User: What chemical problem does this site on the probable nicotinate-nucleotide adenylyltransferase of Carboxydothermus hydrogenoformans pose for a nanobody?

Expert: It mixes greasy helix side chains with charged groups and exposed backbone, so a binder must cover hydrocarbon without stranding polar atoms. Every structure and binding change here comes from computation, not experiment.

User: Here are the sequences, numbered sequentially rather than by an antibody scheme.

Target: MAGAKIGIFGGSFNPVHLGHLVLAREAFWQAKLNQVIFIPAKIPPHKKEGVISEQHRFQMLRLALKKYPEFSVSNIEFLRDKPSYTFDTVEELKLLYPHDELYFITGADGLLEITGWYRGEELLKKIPIIAVSRAGVSKEVFLNQVQYLKNRYRAQIIVVEMPEIGISSSLIRQRIREKLPYSHLIPVEVYDYIVANNLYR

Starting nanobody: QVQLQESGGGLVQAGGSLRLSCAASGTTISKYVMGWYRQAPGKERELVAGIKDEDNTGYADSVKSRFTISRDNAKNTVYLQMNSLKPEDTAVYYCAAVDKKTLSFYYWGQGTQVTVSS

Modelled complex:
Amino acid sequence: MAGAKIGIFGGSFNPVHLGHLVLAREAFWQAKLNQVIFIPAKIPPHKKEGVISEQHRFQMLRLALKKYPEFSVSNIEFLRDKPSYTFDTVEELKLLYPHDELYFITGADGLLEITGWYRGEELLKKIPIIAVSRAGVSKEVFLNQVQYLKNRYRAQIIVVEMPEIGISSSLIRQRIREKLPYSHLIPVEVYDYIVANNLYR
Amino acid sequence: QVQLQESGGGLVQAGGSLRLSCAASGTTISKYVMGWYRQAPGKERELVAGIKDEDNTGYADSVKSRFTISRDNAKNTVYLQMNSLKPEDTAVYYCAAVDKKTLSFYYWGQGTQVTVSS
């Protein structure tokens, strides 16, 4: 069987929300992927303000993705004692899926910062990027960065456009602290989990 | 319930060879991507070889051409043939299984010690 096209979608997912699901579905469809793997990050201790445990974030992802056979979640970054760099995670996945086509999914923020990541210039040469535009970064800045990375690093970049969705994890965490309604911003299974475990209060 | 048991570790002189085995029970190994990880004292655990299907294998640069991963579906066992061993290969070696379909679950063996003396 020919190799599958697999999207790698990293993030804190704190919590996962409908914006993440829309992003993943648009990337899946527009880049003609066979699968998207969500990879919750292992967060460094000094960046843990407002970040709940790895186990909670992983479980909320499992619940959110349960009805999407094309999506899965991997705990690969949690298997290490130290926070993982994206480059190292991608290298490990390439060893596990050596004949599959891996694509790194990132939003505008990640695309602007990628050359500053640990071995980020190497990463750009090793894996095709699915760059998803989103609210909060001008389309001109985003597209200029795409062209810059293609020209300077010969990066393979597939641009994906998604509906402008103003849902963020920080908005959700703020509403929970302020006892404001948020259930419509996340999957119902994630909402039930947050309530049952008294998260983000 | 998936269980993985490694064997074949031991003490060997540099330049020597060892063959590690990972026997699986509670499932069939063909459902998984199988991997060999190692962890040296004071170092992070690292993936050294993976096998998804019979001819679908990957190797870390540090072991490429010296190590060979293979599997025997009839014996439900994964192997790591380690040749031209170096002191730097000294580590506890772990077999791991990741579900091909969900990619959500890692199962680990208990590990087997490999010690390569000068």
């Amino acid at each position: 069987m020919a190799g599958a096209k697999i999207g790698i979608f990293g993030g804190s997912f704190n919590p996962v929300h409908l914006g993440h699901l829309v992003l993943a579905r648009e990337a899946f469809w527009q880049a003609k992927l066979n699968q998207v793997i969500f990879i919750p990050a292992k967060i460094p201790p000094h960046k843990k303000e407002g970040v709940i445990s790895e186990q909670h974030r992983f479980q909320m992802l499992r619940l959110a993705l349960k009805k999407y056979p094309e999506f899965s979640v991997s705990n690969i970054e949690f298997l290490r004692d130290k926070p993982s760099y994206t480059f190292d995670t991608v290298e490990e996945l390439k060893l596990l899926y050596p004949h599959d086509e891996l694509y790194f999914i990132t939003g505008a923020d990640g695309l602007l910062e990628i050359t500053g990541w640990y071995r980020g210039e190497e990463l750009l040469k090793k894996i095709p990027i699915i760059a998803v535009s989103r609210a909060g970064v001008s389309k001109e800045v985003f597209l200029n960065q795409v062209q810059y990375l293609k020209n300077r690093y010969r990066a393979q970049i597939i641009v994906v456009e998604m509906p402008e969705i103003g849902i963020s994890s920080s908005l959700i965490r703020q509403r929970i602290r302020e006892k404001l309604p948020y259930s419509h911003l996340i999957p119902v299974e994630v909402y039930d989990y947050i309530v049952a475990n008294n998260l983000y209060r | 319930q998936v269980q993985l048991q490694e064997s074949g570790g031991g003490l060997v002189q540099a330049g020597g060879s060892l063959r590690l085995s990972c026997a699986a029970s509670g499932t069939t190994i063909s459902k998984y991507v199988m991997g060999w990880y190692r962890q040296a004292p004071g170092k992070e655990r690292e993936l050294v070889a993976g096998i998804k299907d019979e001819d679908n294998t990957g190797y870390a640069d540090s072991v490429k051409s010296r190590f060979t991963i293979s599997r025997d579906n009839a014996k439900n066992t994964v192997y790591l043939q380690m040749n031209s061993l170096k002191p730097e290969d000294t580590a506890v070696y772990y077999c791991a299984a990741v579900d091909k379909k969900t990619l959500s679950f890692y199962y680990w063996g208990q590990g087997t010690q490999v010690t390569v003396s000068s």

The best design so far is the template, and every swap is on the nanobody. What do Val33→Leu and Lys52→Leu do?

Expert: The calculation strongly disfavors them. In the template, CDR1's Val33 rests on target Leu96 and Tyr97, and CDR2's Lys52 forms a salt bridge with target Asp100. The variant has no reliable pose. Leucine cannot supply that charge and may crowd position 33, but the effects are inseparable.

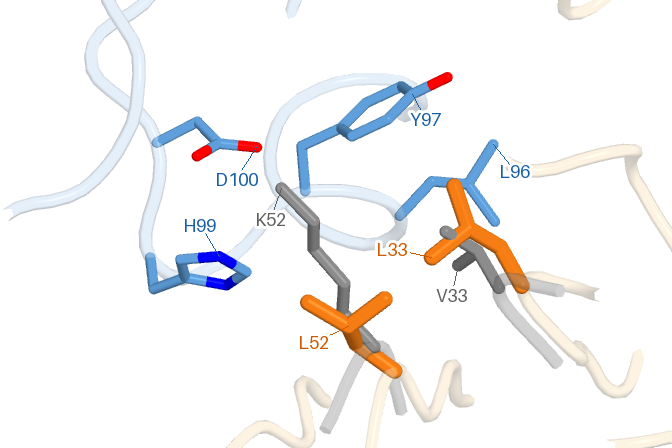
Val33→Leu and Lys52→Leu, old side chains gray and new orange, with target Leu96, Tyr97 and Asp100 in blue. Only one of the repeated predictions is pictured each time, with dashes for its possible hydrogen bonds; the description keeps to bonds found in a majority of the models.

User: What about Lys101→Arg and Thr102→Ser in CDR3?

Expert: This pair is favored and becomes the template. Lys101 only grazes target Gln35, whereas Arg101 hydrogen-bonds to the backbone of target Pro69 and, through its own backbone, to target Gln35 and Tyr97. Ser102 gives up threonine's backbone bond to target Ser72. Arginine's bonds may explain the gain, though neither swap is isolated.

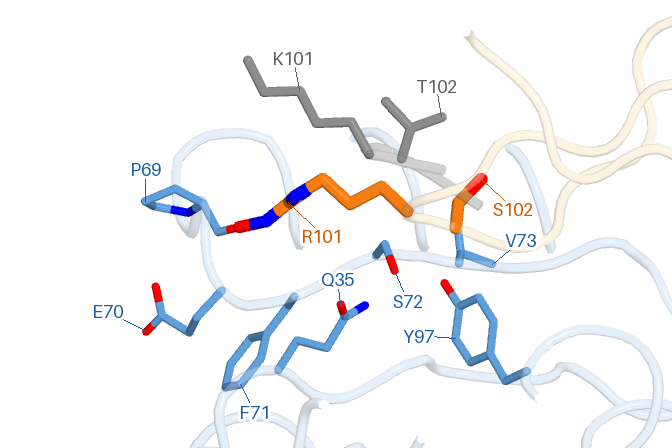
Lys101→Arg and Thr102→Ser with target Gln35, Pro69, Ser72 and Tyr97.

User: And Tyr59→Thr with Tyr106→Phe?

Expert: The calculation favors this variant, and both swaps carry forward. CDR2 position 59 brushes target Leu95 either way. In CDR3, Tyr106 has no stable contact in the outgoing template, while Phe106 packs against target Ile76 and Leu79, a greasy patch that plausibly suits a ring without a hydroxyl. Nanobody Ser104 also gains a bond to target Asn75's backbone.

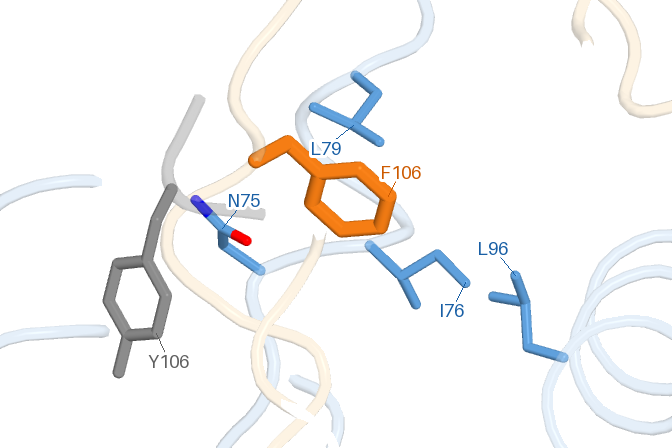
Tyr106→Phe with target Ile76 and Leu79.

User: How do Gly50→Tyr and Phe105→Gly fare?

Expert: They are heavily disfavored. CDR2's Gly50 lies near target Leu95, and CDR3's Phe105 leans on target Arg62; afterward, no dependable pose emerges. Either the added bulk or the missing ring could be responsible.

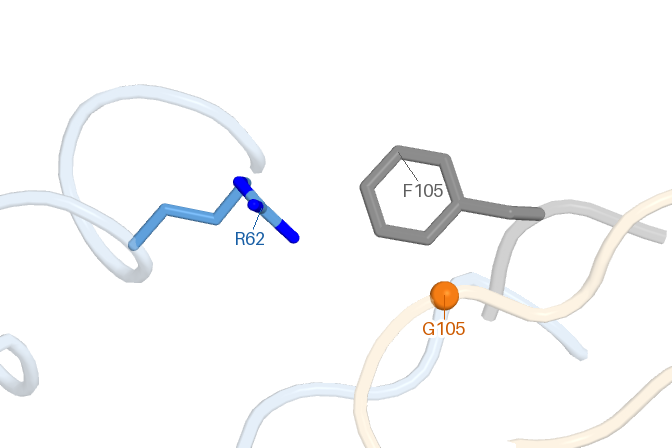
Phe105→Gly with target Arg62.

User: What of Asp55→Glu and Asn56→Asp in CDR2?

Expert: The calculation is indifferent, so the template stays. Position 55 still skims target His99. Asp56, shaped like asparagine, keeps the packing on target Pro98 and His99 and the bond to His99's backbone. It adds a bond to that histidine, while nanobody Tyr37 stops packing on target Glu92.

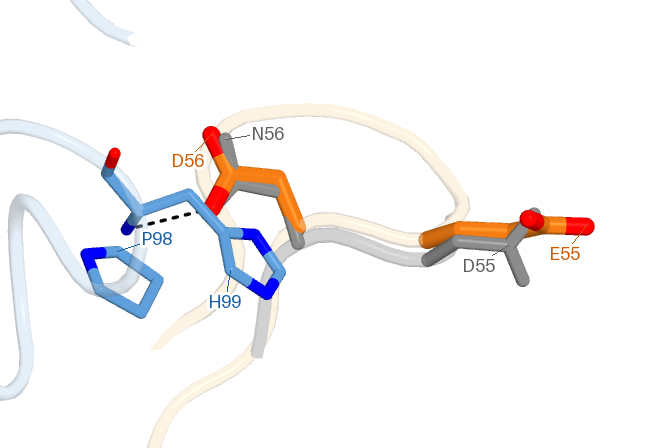
Asp55→Glu and Asn56→Asp with target Pro98 and His99.

User: And Gly50→Lys with Phe106→Leu?

Expert: This variant is sharply disfavored. Lys50 reaches target Leu96 and Pro98, bonding to Leu96's backbone, but nanobody Lys52 loses its salt bridge and Leu106 fails to hold target Ile76 and Leu79. Those losses apparently outweigh the new contacts.

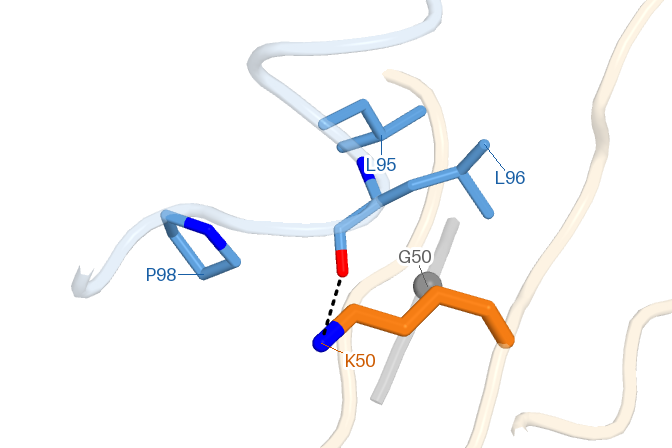
Gly50→Lys with target Leu95, Leu96 and Pro98.

User: What happens with Thr57→Glu and Phe105→Gly?

Expert: They are neither favored nor disfavored, and are not kept. CDR2 position 57 remains at the fringe of target Pro98 and His99. Gly105 abandons target Arg62, and nanobody Ser104 loses its bonds to the target backbone. The ring seems dispensable, which points to Tyr50 as the earlier problem.

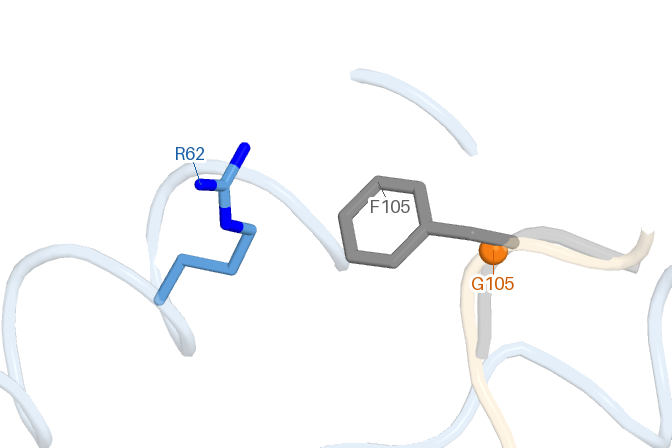
Phe105→Gly with target Arg62.

User: And Gly58→Leu alone?

Expert: It is disfavored by a wide margin. This CDR2 glycine sits close to target Leu95 and Pro98, and leucine leaves no credible pose. There may be no room for it, or the backbone may need glycine's flexibility.

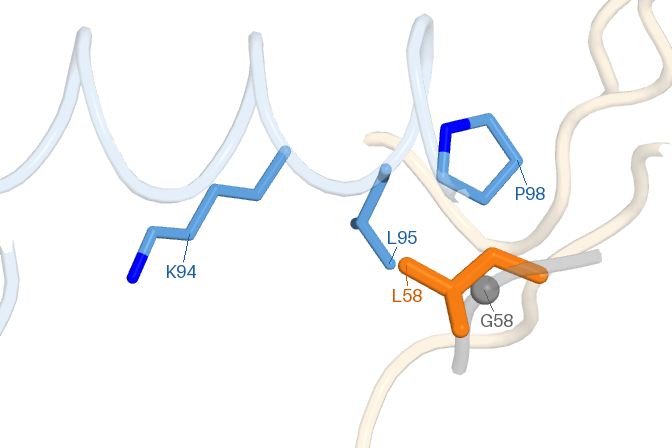
Gly58→Leu with target Lys94, Leu95 and Pro98.

User: What does Phe105→Gln do?

Expert: The calculation favors it, making this the template. Phenylalanine's packing on target Arg62 disappears, glutamine finds no lasting partner, and nanobody Ser104 loses its bonds to the backbone of target Val73 and Asn75. The contacts do not explain the gain.

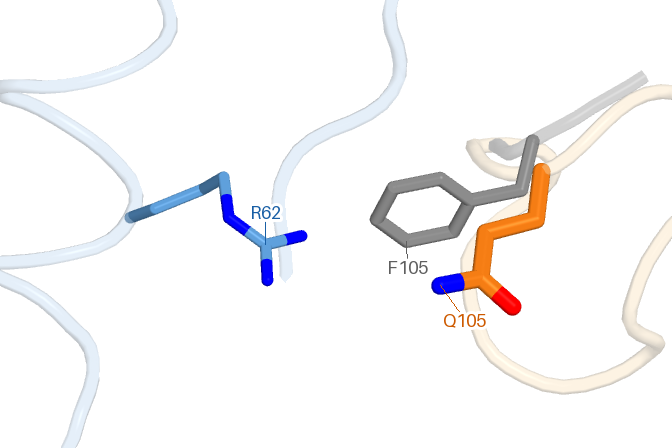
Phe105→Gln with target Arg62.

User: How about Thr57→Pro and Phe106→His?

Expert: Together they are strongly disfavored. The more polar His106 keeps target Leu79 but loses Ile76. Pro57 only grazes target Pro98, and neighboring nanobody Asn56 loses its hold on that proline and His99's backbone. Proline may distort CDR2, so either swap could contribute.

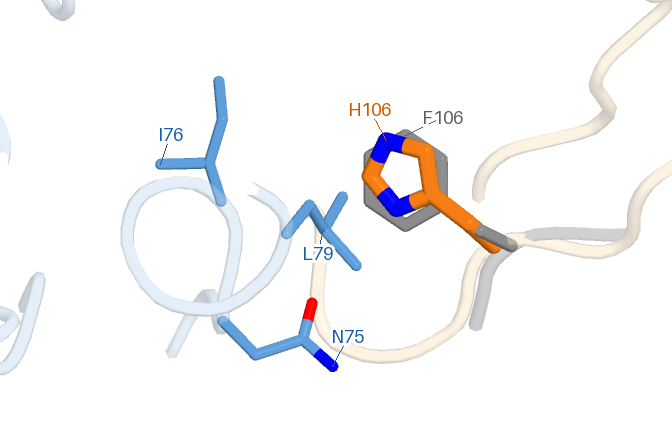
Phe106→His with target Ile76 and Leu79.

User: And Asp55→Gly with Ser102→Thr?

Expert: The calculation disfavors the pair. Position 55 stays marginal to target His99. Ser102's backbone bonds to target Ser74 in this template, whereas Thr102 packs on target Ser72 instead. The extra methyl may shift the loop, though glycine could also matter.

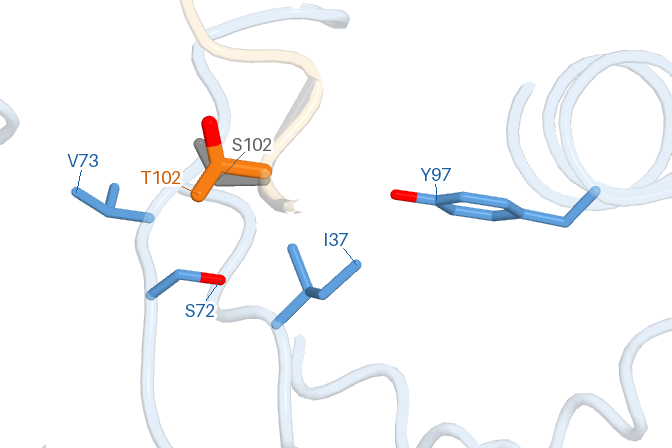
Ser102→Thr with target Ser72 and Val73.

User: What about Lys52→Tyr and Asn56→Asp?

Expert: These are heavily disfavored. Tyr52 packs on target Tyr97 and Pro98 but cannot form the salt bridge to Asp100. Asp56 misses target His99's backbone, and CDR3 loses bonds to target Pro69 and Tyr97. Since Asp56 is tolerated in another pairing, losing lysine is the likelier cause.

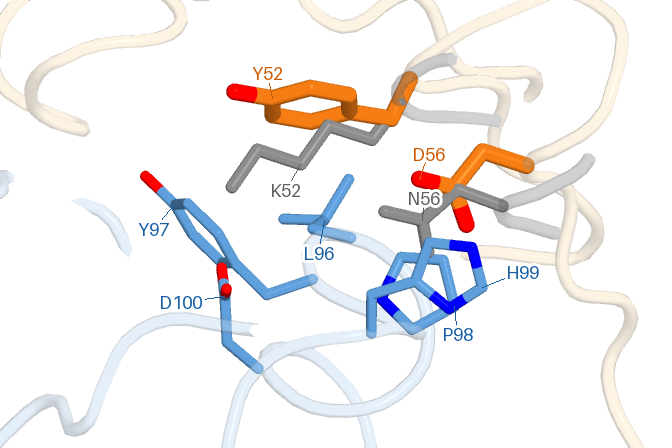
Lys52→Tyr and Asn56→Asp with target Tyr97, Pro98, His99 and Asp100.

User: And Gly50→Ala with Asn56→Met?

Expert: The calculation sees little difference, and the template stands. Ala50 adds packing on target Leu96, while Met56 retains contact with target His99 but loses the hydrogen bond and Pro98. A methyl seems to fit at position 50, although gains and losses may cancel.

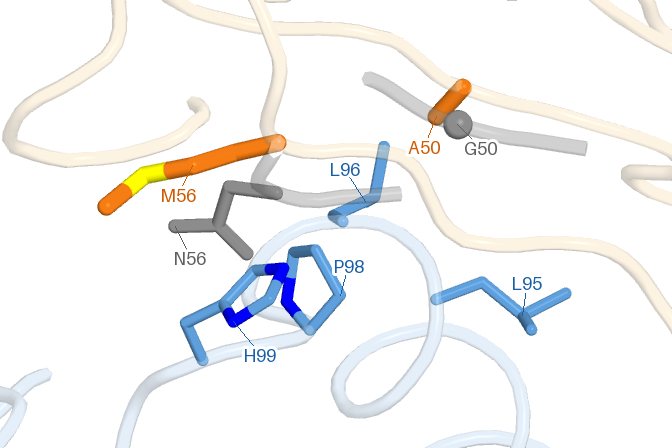
Gly50→Ala and Asn56→Met with target Leu96, Pro98 and His99.

User: How do Arg101→Ser and Phe106→Tyr compare?

Expert: They are disfavored. Short Ser101 keeps the backbone bond to target Gln35 but loses those to Pro69 and Tyr97. Tyr106 touches target Leu79 without Ile76, and nanobody Ser102 lets go of target Ser74. Both swaps plausibly loosen CDR3.

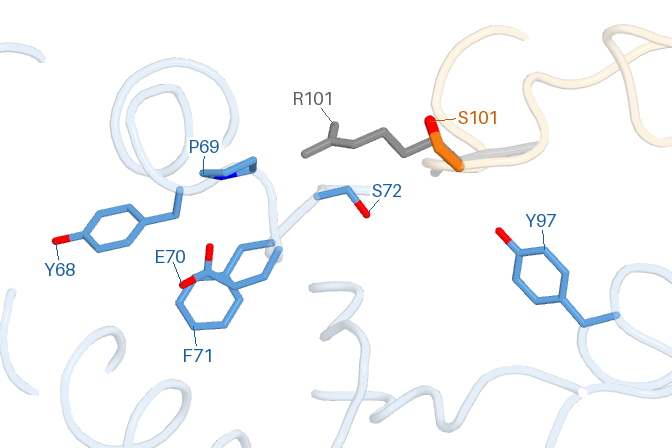
Arg101→Ser with target Pro69 and Tyr97.

User: What about Leu103→Thr and Phe106→Leu?

Expert: The calculation weighs heavily against them. CDR3's Leu103 lies against target Leu96 and Tyr97, with its backbone bonded to target Ser74. The variant has no trustworthy pose, perhaps because two hydrophobic anchors shrink at once.

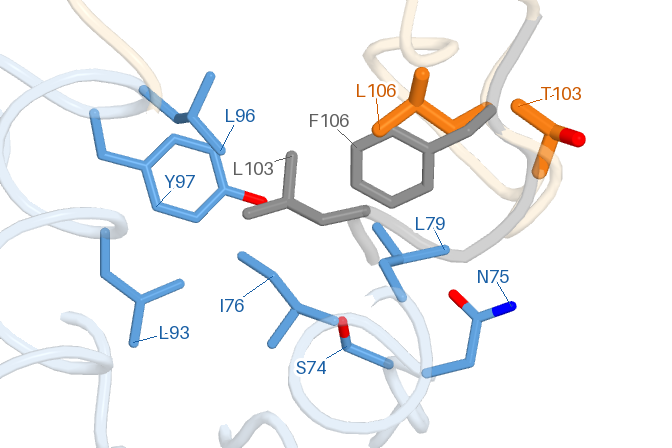
Leu103→Thr and Phe106→Leu laid onto the template's pose, with target Ile76, Leu79, Leu96 and Tyr97.

User: And Ser102→Thr with Leu103→Ile?

Expert: This variant is strongly disfavored. Ile103 keeps target Tyr97 and the Ser74 bond, but trades Leu96 for packing on target Ile37, Ser74 and Leu93. Thr102 loses serine's bond to Ser74, and nanobody Lys100 and Arg101 lose bonds to target Tyr97 and Pro69, respectively. Adjacent side chains branching near the backbone may strain the loop.

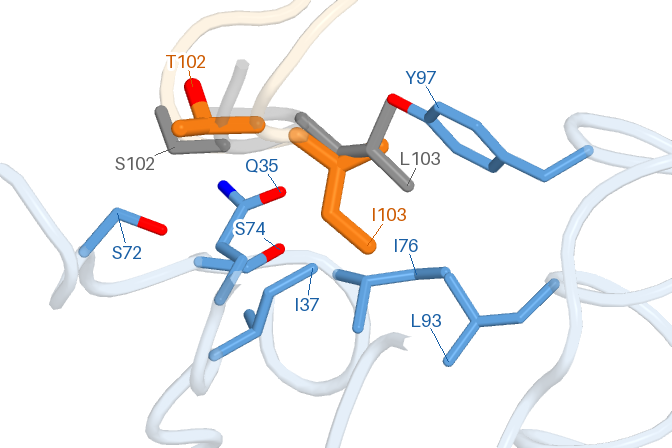
Ser102→Thr and Leu103→Ile with target Ile37, Ser74, Leu93 and Tyr97.

User: What do Val33→Leu and Leu103→Lys do?

Expert: They are greatly disfavored. Val33 and Leu103 both pack on target Leu96, and their replacements yield no convincing pose. Burying lysine's charge there would probably be costly, but Leu33 may share the blame.

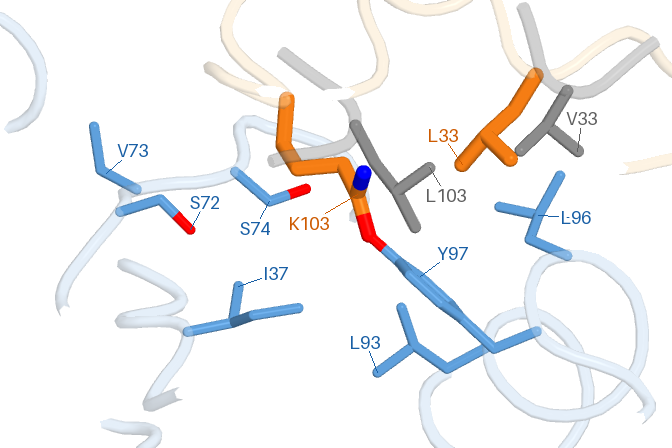
Val33→Leu and Leu103→Lys with target Leu93, Leu96 and Tyr97.

User: Which design comes out best overall?

Expert: The template carrying Tyr59→Thr, Lys101→Arg, Thr102→Ser, Phe105→Gln and Tyr106→Phe. The calculation strongly favors it over the start and models its interface confidently.

Final nanobody: QVQLQESGGGLVQAGGSLRLSCAASGTTISKYVMGWYRQAPGKERELVAGIKDEDNTGTADSVKSRFTISRDNAKNTVYLQMNSLKPEDTAVYYCAAVDKRSLSQFYWGQGTQVTVSS

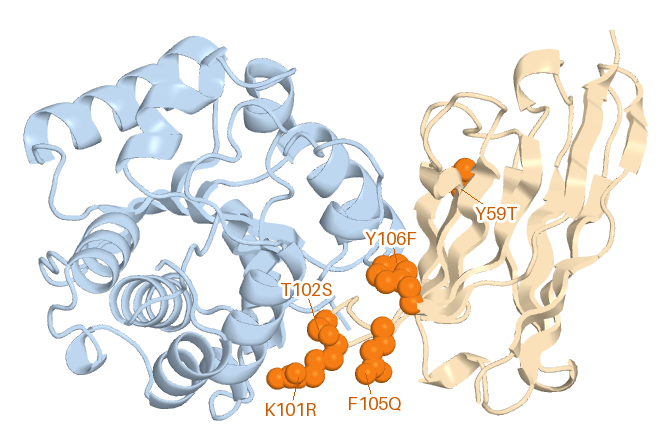
The final complex, target pale blue and nanobody pale orange, with side chains that differ from the start as orange spheres.

User: So what does this target want from a binder?

Expert: The predictions favor hydrophobic cover with polar anchors around it. Nanobody Val33, framework Leu47 and Leu103 converge on target Leu96, while Phe106 spans target Ile76 and Leu79. Lys52 supplies a positive charge for target Asp100, Arg101 reaches target Pro69's backbone, and small Ser102 joins Leu103 in backbone bonding to target Ser74. Framework Tyr37 hydrogen-bonds to target Glu92.

Nanobody positions 55 and 56 appear more forgiving, and 105 does better with glutamine than phenylalanine. The predictions argue against leucine at 58, large residues at 50, losing the charge at 52, threonine at 102, and replacing Val33, Leu103 or Phe106. Apart from position 58, those cautions rest on paired swaps, so each residue's share remains an inference.